# Fitting a helical minibinder to a DUF190 protein

A phenylalanine on one of the target's helices marked this site, with a neighbouring isoleucine and a stretch of β-sheet alongside. The target was a DUF190 domain-containing protein from Alphaproteobacteria, and the binder was a two-helix miniprotein of 71 residues. All structures and binding effects described here were computed, not measured.

Target sequence: MAISFFGHCALPPSEAALLLGEIRGMHPDWFSNVFRMTEAHVPSEPFGKDIARGFGIEAKSGFSLHVIDKSRLDEAMQALDELYRLFGIDKLVITREMDSIHPPPAD

Starting binder: NEELSEEEEERYLKIEHAYKVFKRYVKLVMRELQDMIDNGEDLTPEKLRNFRSRLIDIREWFIKQIEEALQ

The two are predicted to dock like this:
């Protein structure tokens, strides 16, 4: 497992699941062949919420993304940008593992 | 991974996630304790019980993740 990201989401799991389903529908190839993305889940209380708070967000849900095709890493980065755009930067912080924030798109 | 069964891969991902949560949370707790020491803050019994409780809770949560993966 080489490259992983974690989404810390300010929306409850049911609302996050709708947006994750939407992006899977818009980009089925990405989320079948470039990433493996988990379903939205409730963060571990209080651990997941405390971790997310350290990254600047009050998380109500979380999900993981695992790069499964490193030859398409530019598409993986595009997918992270689209997740930020779909959720809004006030509703989502994506971290590289649990270590650092993956920055949202400049615009 | 293509060589692992779907069940084995799910188990690895669950444990890897739990490990990273464990590491990050312990780091946060230890940072808080170190900051209190460095600043000369009172380590009241209540605060010490809180640190103990948080460390016990994350340990028990991590063990539970391992136990669930063994099922």
């Amino acid at each position: 497992m080489a490259i992983s990201f974690f989404g810390h989401c300010a929306l409850p799991p049911s609302e996050a699941a709708l947006l994750l389903g939407e992006i899977r529908g818009m980009h089925p190839d990405w989320f079948s062949n470039v990433f493996r993305m988990t379903e939205a889940h409730v963060p571990s209380e209080p651990f997941g919420k405390d971790i997310a708070r350290g990254f600047g967000i009050e998380a109500k849900s979380g999900f993981s993304l695992h790069v499964i095709d490193k030859s398409r890493l530019d598409e993986a980065m595009q997918a992270l940008d689209e997740l930020y755009r779909l959720f809004g930067i006030d509703k989502l912080v994506i971290t590289r593992e649990m270590d650092s924030i993956h920055p949202p798109p400049a615009d | 991974n293509e060589e692992l069964s779907e069940e084995e891969e799910e188990r690895y991902l669950k444990i890897e996630h739990a490990y990273k949560v464990f590491k990050r949370y312990v780091k946060l707790v230890m940072r808080e304790l170190q900051d209190m020491i460095d600043n000369g803050e009172d380590l009241t019994p209540e605060k010490l019980r809180n640190f103990r409780s948080r460390l016990i809770d994350i340990r028990e949560w991590f063990i539970k993740q391992i136990e669930e993966a063994l099922q």

The binder's first helix ran from target Arg36 and His66 past Phe6 and Glu97 to Ile51. Its Tyr25 joined Asp57, Ile58 and Trp61 of the second helix around target Phe47. Every substitution below was made in the binder, and the starting design was the first running best.

## Candidate 1

Changing Glu9 to Asp and Leu13 to Ser was predicted to diminish binding. Glu9 had formed a salt bridge with target Arg36, and Leu13 had rested on target His66. The candidate could not be placed reliably, but both replacements were shorter and may have fallen short of those partners.

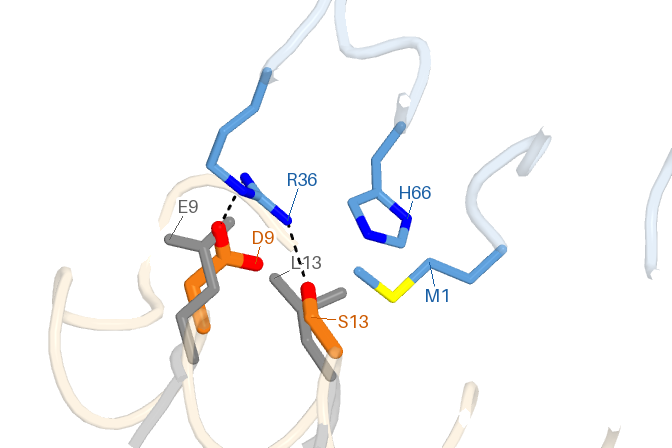
Glu9 to Asp and Leu13 to Ser near target Arg36 and His66, with old side chains gray, new ones orange and target residues blue. Dashes in these pictures mark polar contacts in a single prediction; the text follows the consensus of the predictions, so the two can differ.

## Candidate 2

Tyr25 to Ala with Ile58 to Glu gave a large predicted loss. Both original residues had touched target Phe47, and Tyr25 also reached Asp50. No dependable pose emerged. Removing a ring and putting a charge beside the phenylalanine plausibly spoiled its nonpolar surroundings.

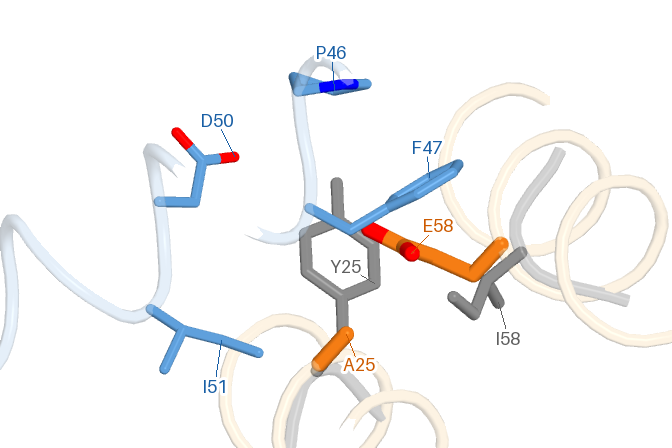
Tyr25 to Ala and Ile58 to Glu, overlaid on the earlier pose, near target Phe47 and Asp50.

## Candidate 3

With Asp57 to Pro and Ile58 to Tyr, the candidate was a poorer predicted binder. Both positions had lain against target Phe47, and their new contacts were uncertain. Proline may have disturbed the second helix, or tyrosine may have crowded the site.

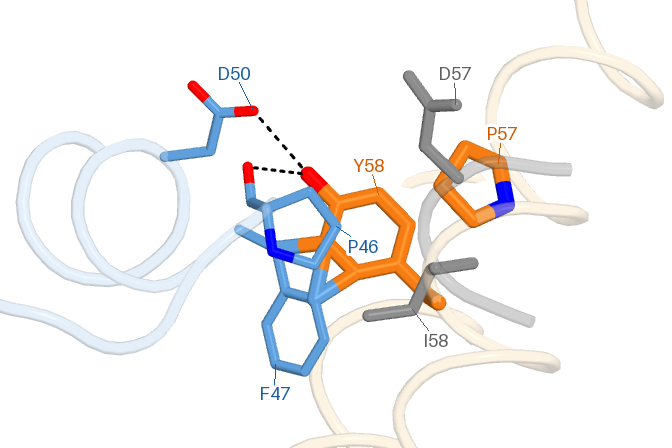
Asp57 to Pro and Ile58 to Tyr beside target Pro46, Phe47 and Asp50.

## Candidate 4

Glu16 to Tyr and Trp61 to Met were together expected to reduce affinity sharply. Glu16 had only grazed target Met1, whereas Trp61 had covered target Ser44 and Phe47. The pose was unresolved, though losing the broad indole face seemed the likelier cause.

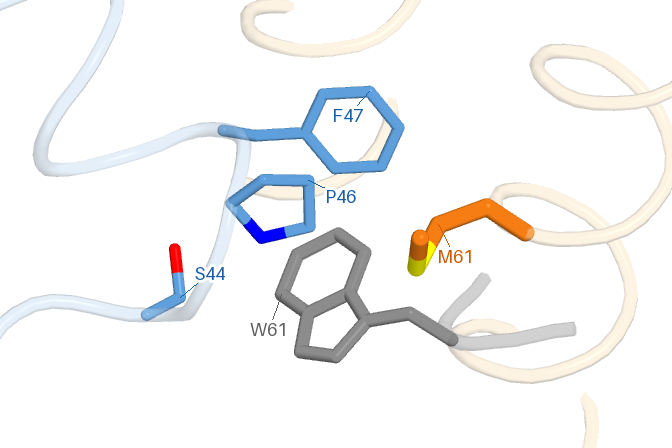
Trp61 to Met beside target Ser44, Pro46 and Phe47.

## Candidate 5

Pairing Leu13 to Glu with Arg24 to Ile was predicted to be very harmful. Leu13 had contacted target His66, while Arg24 had stretched across target Ile51, Phe55 and Met98, hydrogen-bonding to the Met98 backbone. No trustworthy arrangement was found. A charge at 13 or a β-branched side chain at 24 could have been responsible.

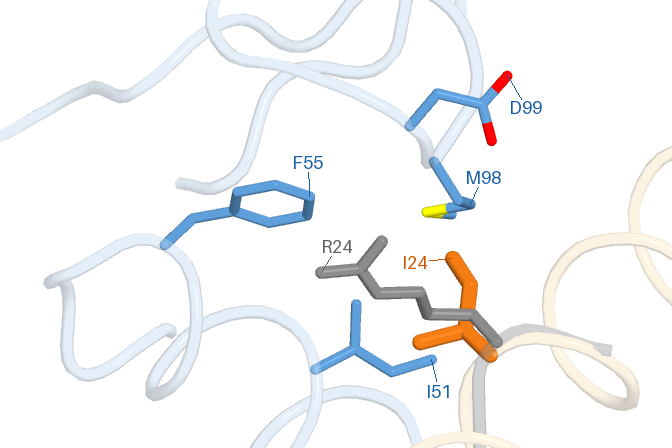
Arg24 to Ile, overlaid on the earlier pose, near target Ile51, Phe55 and Met98.

## Candidate 6

Leu13 to Tyr and Lys23 to Arg were predicted to boost binding. Tyr13 kept the contact with target His66 and added Arg36, both good partners for an aromatic ring. Lys23 had lacked a steady partner, but Arg23 formed a salt bridge with target Asp99.

Binder Arg24 now hydrogen-bonded to the Asp99 backbone, while binder Glu16 sat near the like charge of target Glu97. Either substitution might have supplied the gain, and both entered the running best.

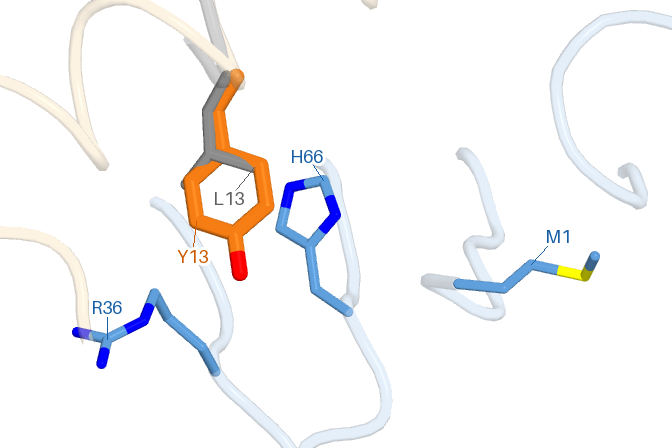
Leu13 to Tyr beside target Arg36 and His66.

## Candidate 7

The combination of Lys14 to Ala, His17 to Phe and Arg24 to Ala produced a better predicted binder. Position 14 had no steady target contact before or after. His17 had touched target Phe6, and Phe17 extended that to His41 and Met98, probably suiting this largely nonpolar patch better. Ala24 retained target Ile51 and Met98 but gave up Phe55 and the backbone hydrogen bond.

Elsewhere, binder Glu16 hydrogen-bonded to target Ser4, Lys20 reached target Phe6, and Arg23 bonded to the target's Glu97 backbone. Binder Glu9 lost its salt bridge, and Leu28 left target Ile51. All three substitutions were carried forward, their separate contributions unknown.

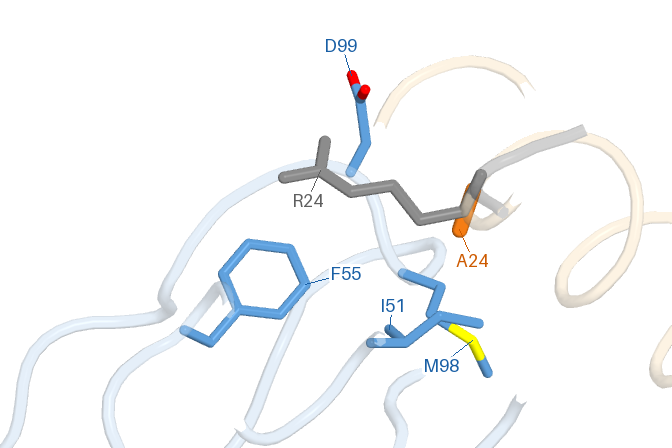
Arg24 to Ala near target Ile51, Phe55, Met98 and Asp99.

## Candidate 8

A steep predicted loss followed Phe17 to Ala and Val21 to Pro. Phe17 had met target Phe6, His41 and Met98, and Val21 had met Ile51 and Met98. The candidate found no convincing placement. Alanine presumably left a hollow, while proline risked kinking the first helix.

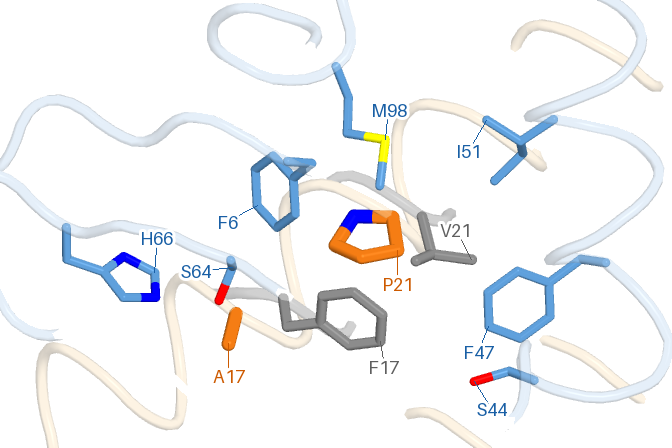
Phe17 to Ala and Val21 to Pro near target Phe6, Ile51 and Met98.

## Candidate 9

Lys20 to Tyr plus Tyr25 to Val was predicted to diminish binding greatly. Lys20 had lain along target Phe6, Glu97 and Met98, pairing its charge with Glu97, and Tyr25 had spanned target Phe47, Asp50 and Ile51. The new pose was uncertain, but tyrosine could not supply that charge, and valine offered much less surface.

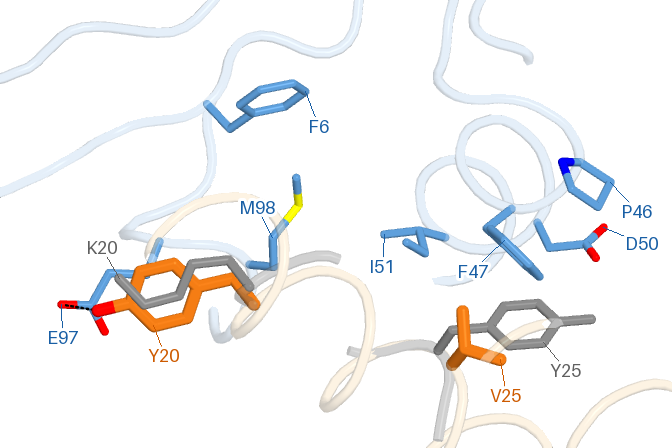
Lys20 to Tyr and Tyr25 to Val near target Phe6, Phe47, Ile51 and Glu97.

## Candidate 10

Substituting Asp57 to Val and Trp61 to Phe made a much poorer predicted binder. Both positions still touched target Phe47, and Val57 added Pro46, while binder Val21 shifted from target Ile51 to Phe47. These contacts did not readily explain so large a drop, although the smaller ring may have covered Phe47 less well.

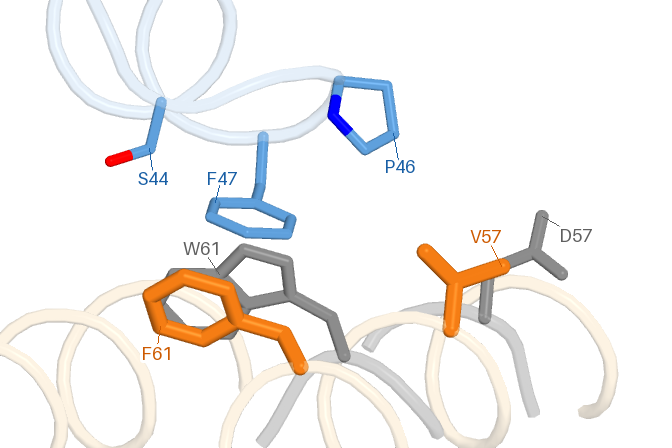
Asp57 to Val and Trp61 to Phe beside target Pro46 and Phe47.

## Candidate 11

Tyr13 to Met, alongside Ala24 to Ser, was expected to reduce affinity markedly. Met13 held target Arg36 but lost His66. Ser24 stayed against target Ile51 and Met98 and added a hydrogen bond to the Met98 backbone.

Binder Lys20 gained a bond to target Ser4, but Glu16 and Arg23 lost their hydrogen bonds, and Val21 parted from target Ile51. The new polar contacts apparently did not make up for those losses.

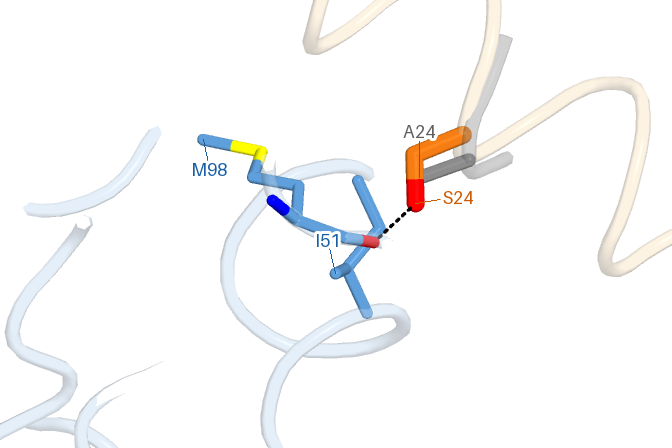
Ala24 to Ser beside target Ile51 and Met98.

## Candidate 12

Tyr25 to Leu, Asp57 to Asn and Trp61 to Met were jointly predicted to be highly harmful. All three positions had bordered target Phe47, and the candidate had no reliable pose. Removing both aromatic rings may have mattered, since aliphatic chains lack their flat faces.

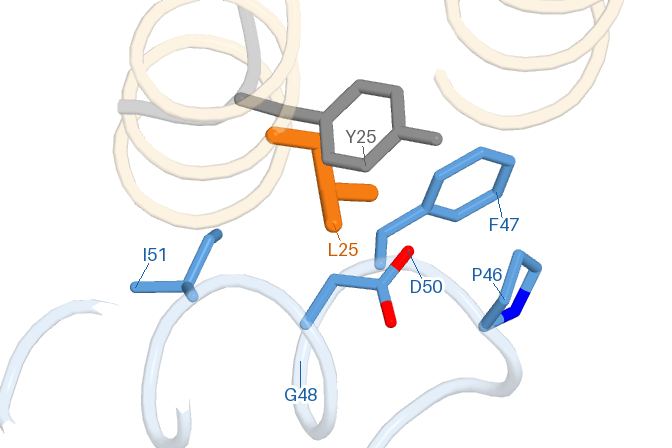
Tyr25 to Leu, overlaid on the earlier pose, near target Phe47, Asp50 and Ile51.

## Candidate 13

Leu4 to Met and Ile66 to Val brought a predicted gain. Neither position, one in a loop and the other in the second helix, touched the target steadily before or after, so contacts offered no explanation. This candidate became the running best.

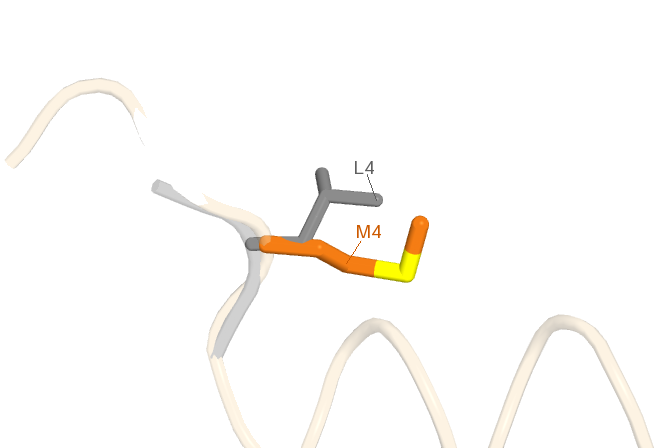
Leu4 to Met, with no target residue close enough to be drawn.

## Candidate 14

Combining Tyr25 to Leu with Lys27 to Tyr led to a large predicted loss. Tyr25 had covered target Phe47, Asp50 and Ile51, and Lys27 had formed a salt bridge with target Asp99 in the running best. With the pose unsettled, either the missing ring or the missing charge could have been the cause.

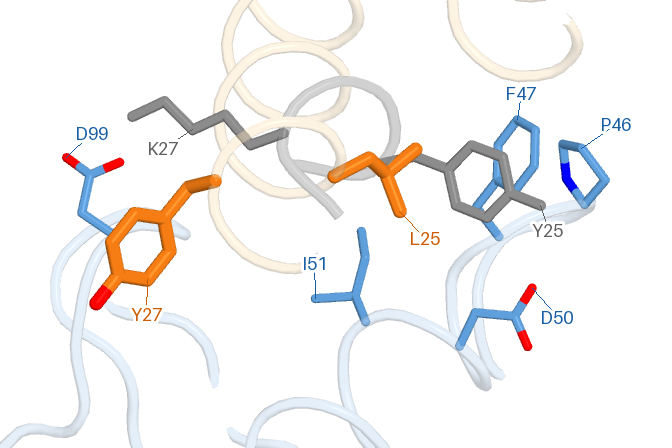
Tyr25 to Leu and Lys27 to Tyr near target Phe47, Ile51 and Asp99.

## Candidate 15

Glu9 to Lys, Lys20 to Tyr and Asp57 to Ile were predicted to diminish binding severely. Glu9 had merely brushed target Arg36, Lys20 had engaged target Phe6 and Glu97, and Asp57 had flanked target Phe47. No firm placement resulted. Losing the salt bridge to Glu97 was one plausible cost, and bringing lysine near Arg36 another.

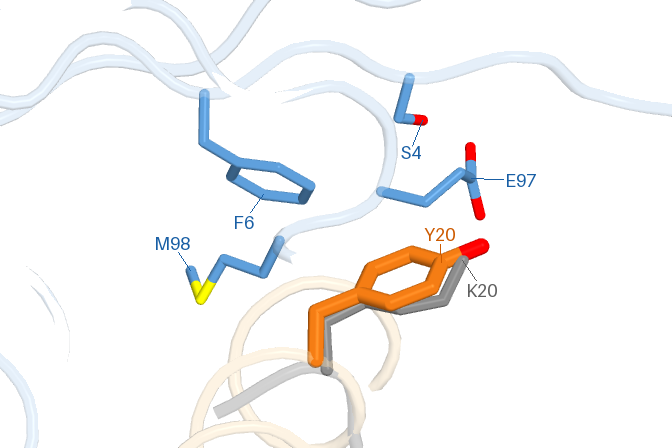
Lys20 to Tyr, overlaid on the earlier pose, near target Phe6 and Glu97.

## Candidate 16

Glu9 to Leu with Glu16 to Asp was expected to enhance affinity. Leu9, like the glutamate, only skimmed target Arg36. Asp16 preserved the hydrogen bond to target Ser4 without lying close to Glu97, so the shorter acid probably eased repulsion. Binder Glu6 gained a salt bridge with target Arg36, while Val21 lost target Met98. Both substitutions were kept, though their effects could not be separated.

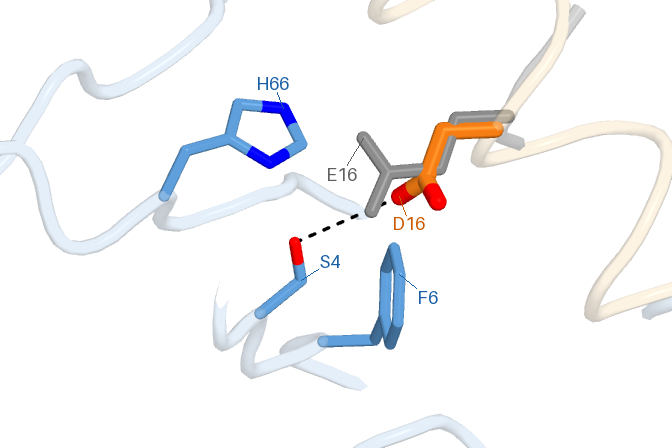
Glu16 to Asp near target Ser4, Phe6 and His66.

## What the predictions favor

Candidate 16 was the overall best, a far better predicted binder than the start, with a confidently modelled interface. It carried Met4, Leu9, Tyr13, Ala14, Asp16, Phe17, Arg23, Ala24 and Val66 as its substitutions.

Final binder: NEEMSEEELERYYAIDFAYKVFRAYVKLVMRELQDMIDNGEDLTPEKLRNFRSRLIDIREWFIKQVEEALQ

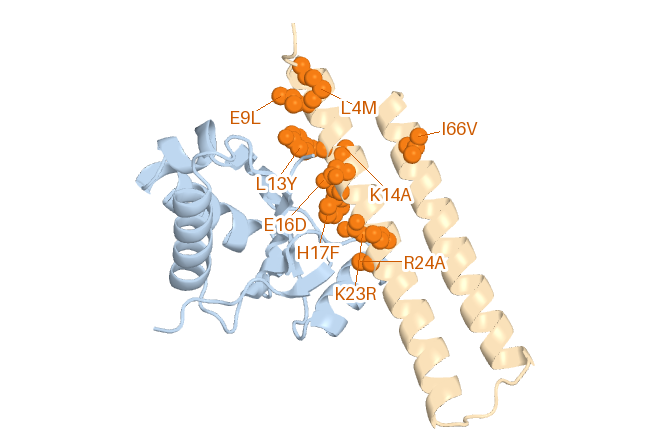
The final complex, with the target pale blue, the binder pale orange and side chains that differ from the start as orange spheres.

The predictions favored aromatic cover for target Phe47 from binder Tyr25 and Trp61, supported by Asp57 and Ile58. Along the first helix, they favored tyrosine at 13 against target Arg36 and His66, phenylalanine at 17 against Phe6 and Met98, and a small alanine at 24 against Ile51 and Met98.

The preferred charges complemented the target's. Binder Lys20 and Arg23 met target Glu97, Lys27 met target Asp99, and Glu6 met target Arg36, while a short acid at 16 reached target Ser4 and stayed clear of Glu97.

Substitutions always came in groups, so these preferences remained inferences. The predictions argued against shrinking the rings at binder positions 13, 17, 25 and 61, removing the positive charge at 20 or 27, altering 57 or 58, and putting proline into either helix.